The site on the flagellar protein FliL from Aeromonadales poses a mixed chemical problem. Its strands and a neighbouring helix present nonpolar side chains among arginines and exposed backbone groups, so a minibinder must cover greasy surface while accommodating polar atoms that would otherwise bond to water.

Target sequence: MFRLLAFCLLLAASGPLSAQEEAAEPAGPIYYTMTPDIITNYQHSGQNLGYVRVAVDLMLERPEQLPLVENNMPLLRDALNDLLAEKNRQEIRSLPARTALADEGRQRLNDLLLQEAGQTPIRRLLFTKFLYQ

Starting binder sequence: GIFESPTGYELGKIIAKLSDEEIEALIEELDEILEENDNVDYEDPKIMFLYLAYLKRNYREYFYYEFPEFRQ

Computed backbone of the complex, before any changes:
């Protein structure tokens, strides 16, 4: 055992010399789940009105951008409702189609936030559930 | 949300260790299930497992945010 005294001194000395402590927090991305789920109508040839429930996660570039997203949430949710309503059921059925739709959503939300606050905070948008009702 | 479930987190660790070929096979299985069914049970561990494979392939930064120890 590092003598109890030596162990305490070693921990104290190594703590302040760590460059990682001076780096504070990583500026890495975070993710944010949009709650509640997005619920919107879907149509086929302007008929057959049904609902789709979609769970959405956003990957934000930096944690300090979270208030921007939260403060504009109704605008962002409306944009996703509009995007989903533009697609018929067959256009969003396959995984590749859902991936493409998610990237289109990302671009639209970033365009809105660019207009509102001069920032494009959304690195990724992904759908985690698609449920037809 | 999928990683907020303890089951989803444990399955994600398994997914992180699979080969590219295994991941692709799982994604193909999920796509077939979605083509044949309007809805799936996202609480079913099988569906979660397949969906995590899809996330690993198509949303790598999102996936490795949860599992940074496996980042390549």

All structures and effects on binding here come from computation, not experiment. Each step is compared with the parent sequence, the best design so far, and mutations are always in the binder.

The modeled complex suggests that N39I loosens binding. The binder's loop residue N39 rests against target L131 and Y132 and hydrogen-bonds to the Y132 backbone. Isoleucine's side chain cannot make that bond and touches target Q133 instead. In this loop the exchange seems unfavorable, even though binder Y42 gains contacts with target R98 and F130. The parent sequence stays.

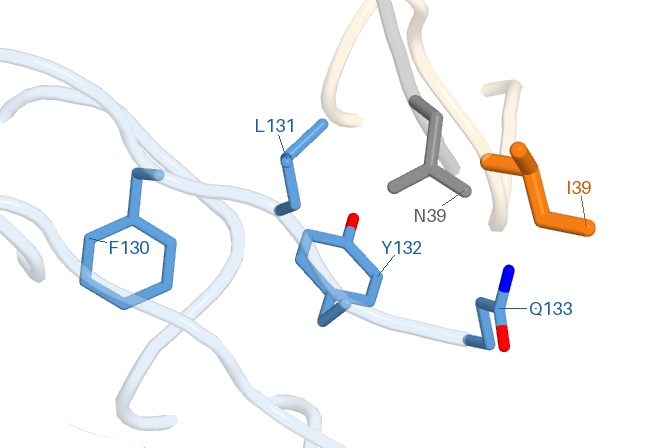
N39I near target L131, Y132 and Q133, with the old side chain gray, the new one orange and target residues blue. Each close-up shows one of several predicted models, with close polar atoms joined by dashes; the text goes by what most predictions agree on, which may be fewer bonds.

From what the model says, D38N, Y51K and Y65F together likely diminish binding. Loop position 38 trades salt bridges to target R89 and R93 for a hydrogen bond to R93. In helix 3, binder Y51 touches target T128 and bonds to the F127 backbone, whereas lysine bonds to the T128 backbone. In helix 4, F65 keeps target I30 and Y31 and adds P29. No single mutation can be blamed, and none is kept.

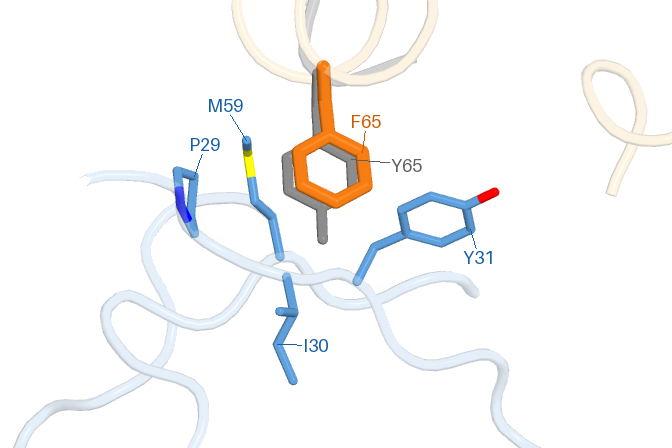
Y65F beside target P29, I30 and Y31.

Change: Y54E. Predicted effect on the binder's hold: much looser. From helix 3, binder Y54 lies against target L95 and hydrogen-bonds to T99. With glutamate, the model cannot place the binder reliably. A shorter, charged side chain is probably a poor cover for leucine, and the mutation is dropped.

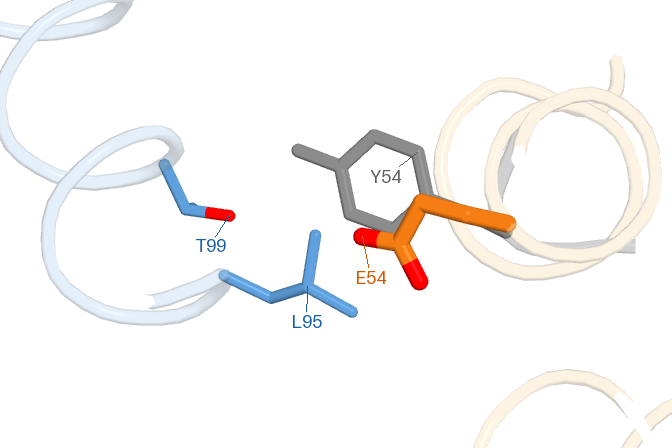
Y54E with target L95 and T99.

Predicted binding under D31L, D38W and Y59F is severely impaired. In the parent sequence, D31 in helix 2 bonds to the backbone of target L95, D38 pairs with target R89 and R93, and loop residue Y59 leans on target R124 and L126. The variant has no dependable pose, so lost polar groups cannot be separated from added bulk as the cause. All three are discarded.

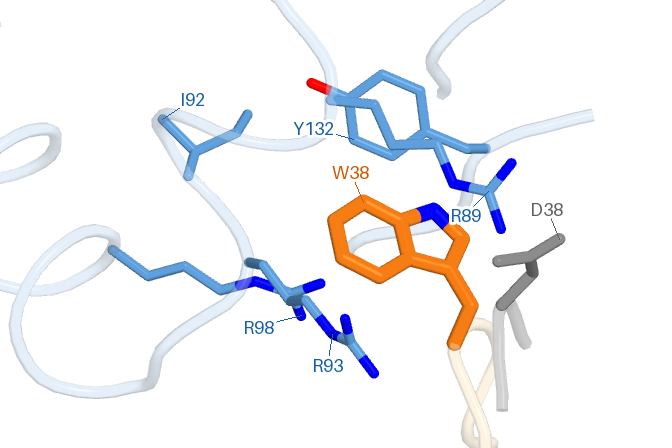
D38W among target R89, R93 and Y132.

The modeled complex suggests that E35Q tightens binding. This helix 2 position keeps its backbone hydrogen bond to target R93, and glutamine also settles against target S94. A neutral amide may be easier than a carboxylate to draw out of water and onto this surface. E35Q enters the parent sequence.

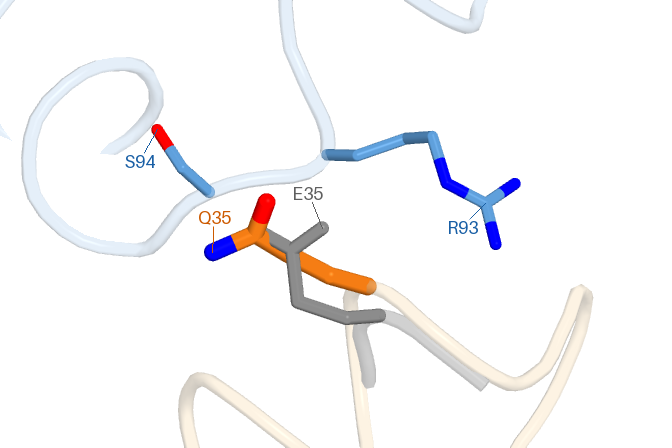
E35Q next to target R93 and S94.

According to the model, D31F, Y42T and N58Y likely diminish binding greatly. Beforehand, binder D31 engages target L95, the backbone of N58 in helix 3 bonds to target R124, and loop residue Y42 lies across target K129 and L131 while bonding to the F130 backbone. Threonine probably lacks that reach, but no trustworthy complex emerges and any of the mutations could be responsible. The parent sequence stands.

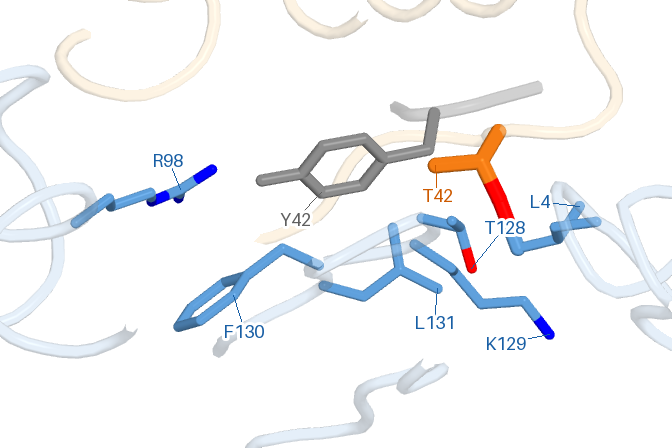
Y42T near target K129, F130 and L131.

Change: Y62M. Predicted effect on the binder's hold: far looser. In helix 4, binder Y62 touches target Y31 and L126, hydrogen-bonds to target D57, and bonds through its backbone to Y31. Methionine keeps the packing and adds target M59, but loses the hydrogen bonds. Binder Y42 also lets go of target K129, F130 and L131, so the damage may extend well beyond the mutated site. Tyrosine stays.

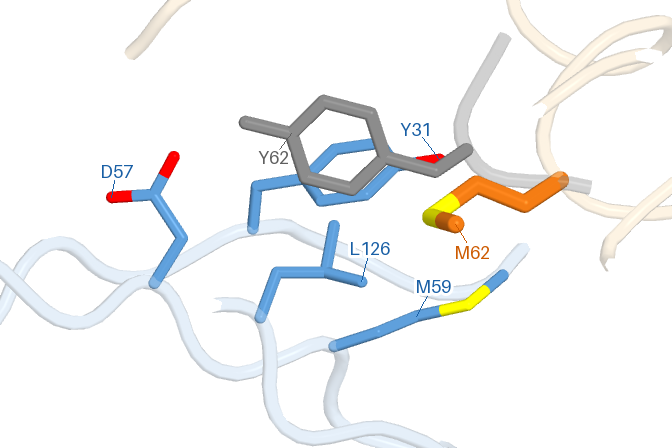
Y62M among target Y31, D57, M59 and L126.

Predicted binding under D38S, N39Q and Y51F is improved. Binder S38 gives up the salt bridges to target R89 and R93 and instead nestles against target Y132, with hydrogen bonding that includes a backbone-to-backbone link. Binder Q39 loses asparagine's packing but keeps the bond to the Y132 backbone and adds one to the target's Y51. The binder's F51, lacking a hydroxyl, exchanges a bond to the target F127 backbone for contact with T128, and binder L34 gains target R98. Closer pairing of loop and strand is a plausible cause, though no mutation is isolated. All three are carried forward.

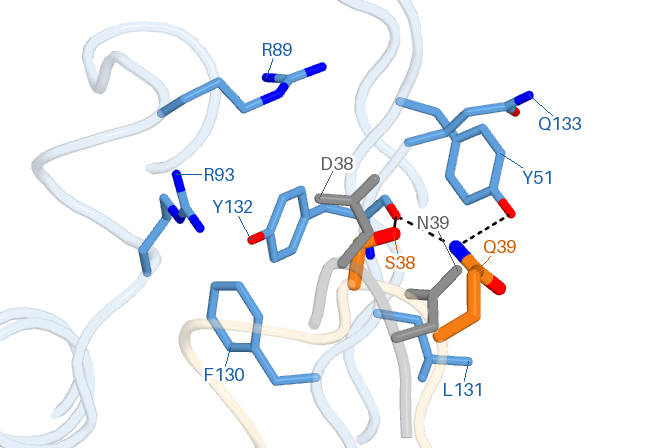
D38S and N39Q with target Y51, R89, R93 and Y132.

The modeled complex suggests that Y62M, made in this new parent sequence, leaves binding about the same. Methionine again forfeits the hydrogen bonds to target Y31 and D57, and now rests on target M59, R124 and L126. This time binder Y42 holds its contacts and adds a bond to target R98. The revised interface may tolerate the loss better, a reminder that a mutation's cost depends on its background. It is not adopted.

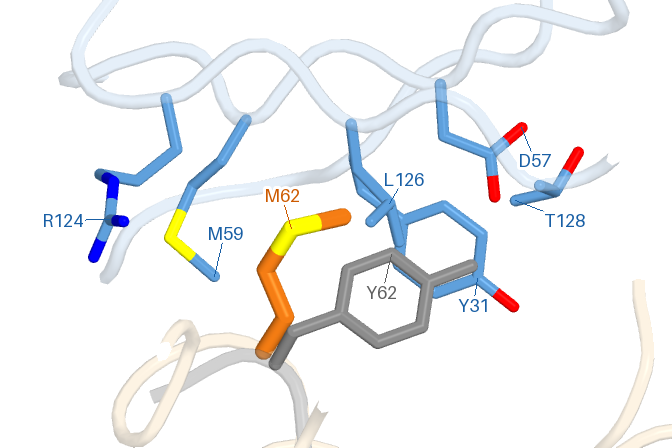
Y62M with target Y31, D57, M59, R124 and L126.

From what the model says, S38W likely diminishes binding sharply. Serine's packing and hydrogen bonds with target Y132 vanish, and tryptophan lies against target R89 instead. The large ring probably prevents the loop from approaching the strand closely enough for the backbones to pair. Serine is retained.

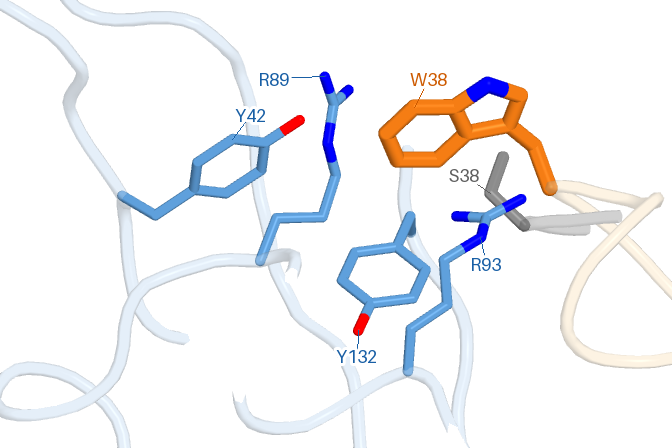
S38W near target R89, R93 and Y132.

Change: V40P. Predicted effect on the binder's hold: neither tighter nor looser. Valine in this loop only grazes target L131, while proline makes fuller contact with it. The loop appears to accept the rigid ring, but the added packing brings no evident gain, and the parent sequence keeps valine.

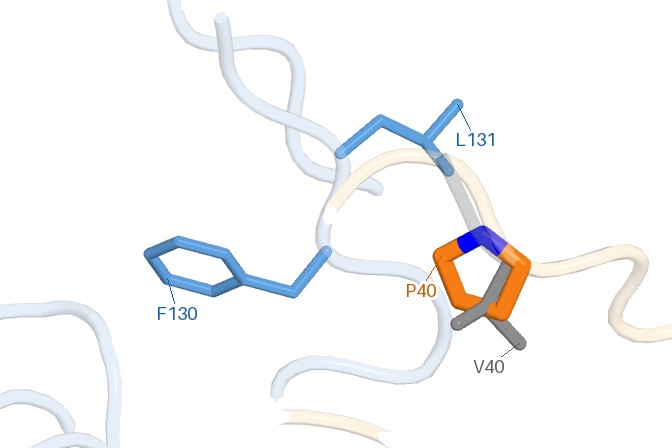
V40P beside target F130 and L131.

Predicted binding under L34F, E36R and Q39M is roughly preserved. In helix 2, binder F34 covers target L95 and R98 as leucine does, and position 36 goes from brushing target R93 to having no lasting contact. Binder M39 replaces hydrogen bonds to target Y51 and Y132 with packing against L131 and Q133. That packing may compensate, or the mutations may offset one another. None is carried forward.

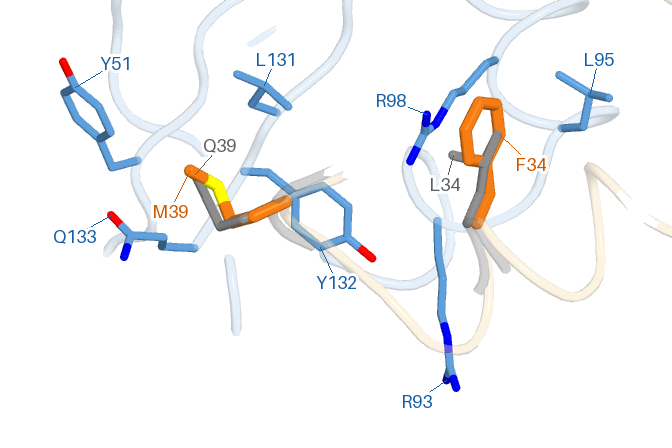
L34F and Q39M with target L95, R98, L131, Y132 and Q133.

The modeled complex suggests that N58E does not appreciably change binding. This helix 3 position bonds to target R124 through its backbone, which glutamate does as well as asparagine. The new charge finds no salt bridge, and the parent sequence is unchanged.

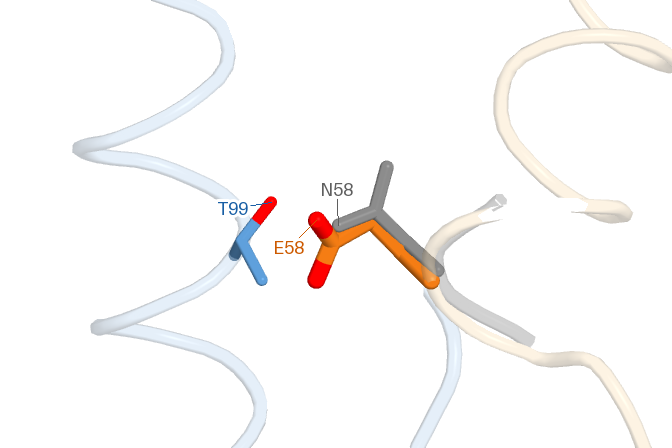
N58E shown with target T99.

By the model's account, L55P likely diminishes binding drastically. Binder L55 in helix 3 contacts target L126, and the proline variant yields no credible bound arrangement. Proline lacks the backbone NH that a helix uses, so it may distort the segment that also presents binder F51 and Y54. Leucine remains.

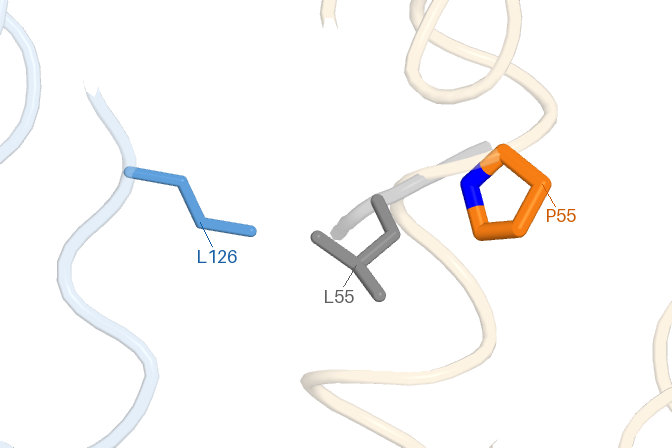
L55P near target L126, with the variant laid onto the parent's pose.

Change: N58H. Predicted effect on the binder's hold: essentially none. The backbone hydrogen bond to target R124 persists. Amide, acid and imidazole fare alike here, probably because the contact does not use the side chain. Asparagine stays.

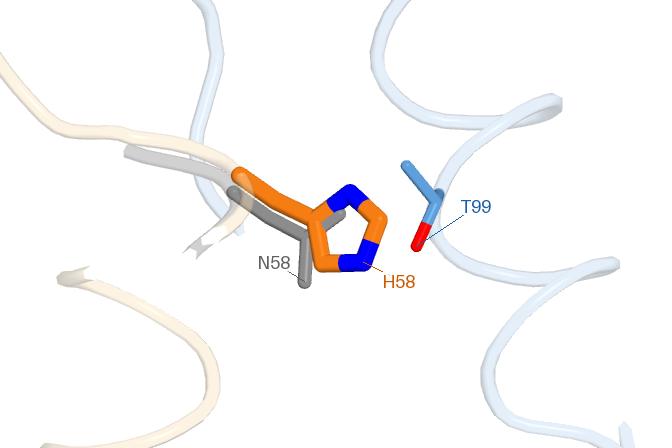
N58H shown with target T99.

Predicted binding under Y59V is impaired. From the loop after helix 3, binder Y59 stretches over target R124, L125 and L126 and bonds to the L125 backbone. Valine merely skims target Y31, R124 and L126, and seems too short to fill the space. A new salt bridge from binder E43 to target K129 and a bond from binder Y42 to target R98 do not make up the loss. The mutation is dropped.

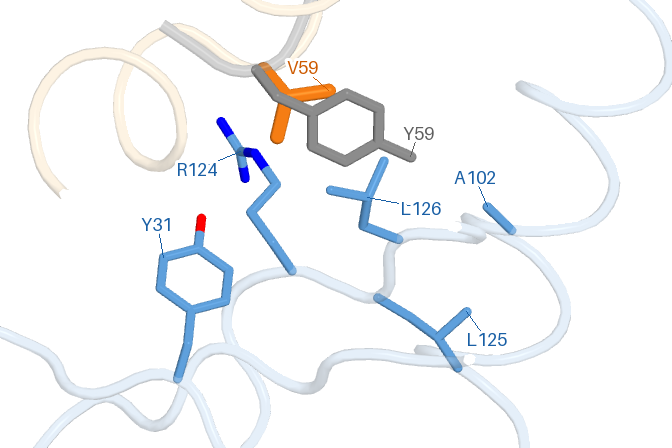
Y59V among target Y31, R124, L125 and L126.

The modeled complex suggests that E66K tightens binding. Neither residue at this helix 4 position touches the target consistently, and binder L55 and Y59 actually lose contact with target L126 and L125, respectively. The contacts do not explain the gain, although reversing the charge could affect the binder's own fold or longer-range electrostatics. E66K joins the parent sequence.

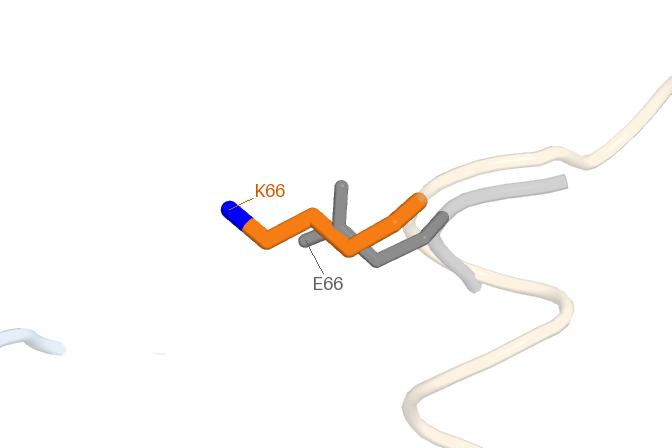
E66K, with no target residue near enough to be drawn.

From what the model says, I27L, Y54W and Y62I likely diminish binding greatly. Position 27 in helix 2 stays at the fringe of target L95. Binder W54 preserves the contact with L95 and the bond to target T99, and adds L126. Binder I62 sits against target Y31, M59, R124 and L126 but loses the hydrogen bonds to Y31 and D57. Since methionine once loses those bonds without evident cost, isoleucine's branching or tryptophan's bulk may contribute. The parent sequence is kept.

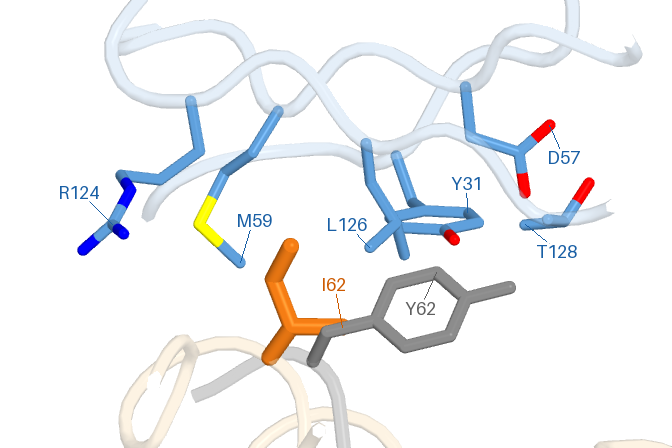
Y62I among target Y31, D57, M59, R124 and L126.

The best design carries E35Q, D38S, N39Q, Y51F and E66K. It is predicted to bind far better than the starting binder, and its interface is modeled with confidence.

Final binder sequence: GIFESPTGYELGKIIAKLSDEEIEALIEELDEILQENSQVDYEDPKIMFLFLAYLKRNYREYFYYKFPEFRQ

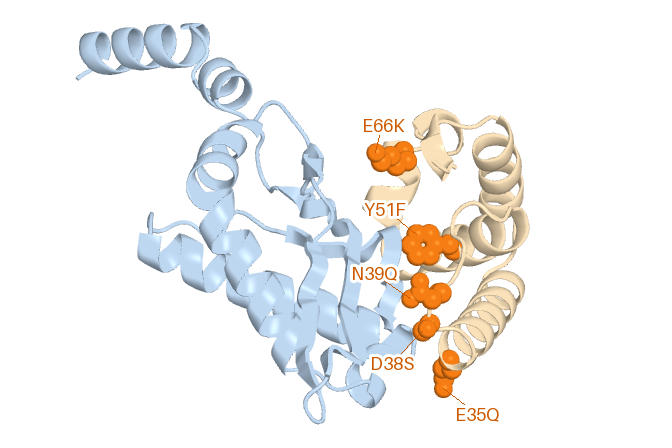
The final complex, with the target pale blue, the binder pale orange and side chains that differ from the start as orange spheres.

Against the target's helix, the predictions favor surrounding L95 with binder L30, D31, L34 and Y54, the last offering both an aromatic face and a hydrogen bond to target T99. Neutral glutamine is preferred to glutamate at binder position 35, beside target S94. At target Y132 they favor backbone hydrogen bonding from a small polar residue at 38 and an amide at 39, a pairing that improves the design together with F51 against target T128.

Elsewhere on the strands, the modeled interface relies on binder aromatics: Y42 over target K129 and L131, Y59 over R124 and L126, Y62 at Y31 and D57, and Y65 on Y31. Binder E61 adds a salt bridge to target R123. Lysine is favored at binder position 66 for unclear reasons, while 40 accepts proline and 58 accepts glutamate or histidine. The predictions argue against tryptophan at 38, isoleucine at 39, glutamate at 54, proline at 55 and a short side chain such as valine at 59, and they tolerate methionine at 62 in only one of the two backgrounds tried.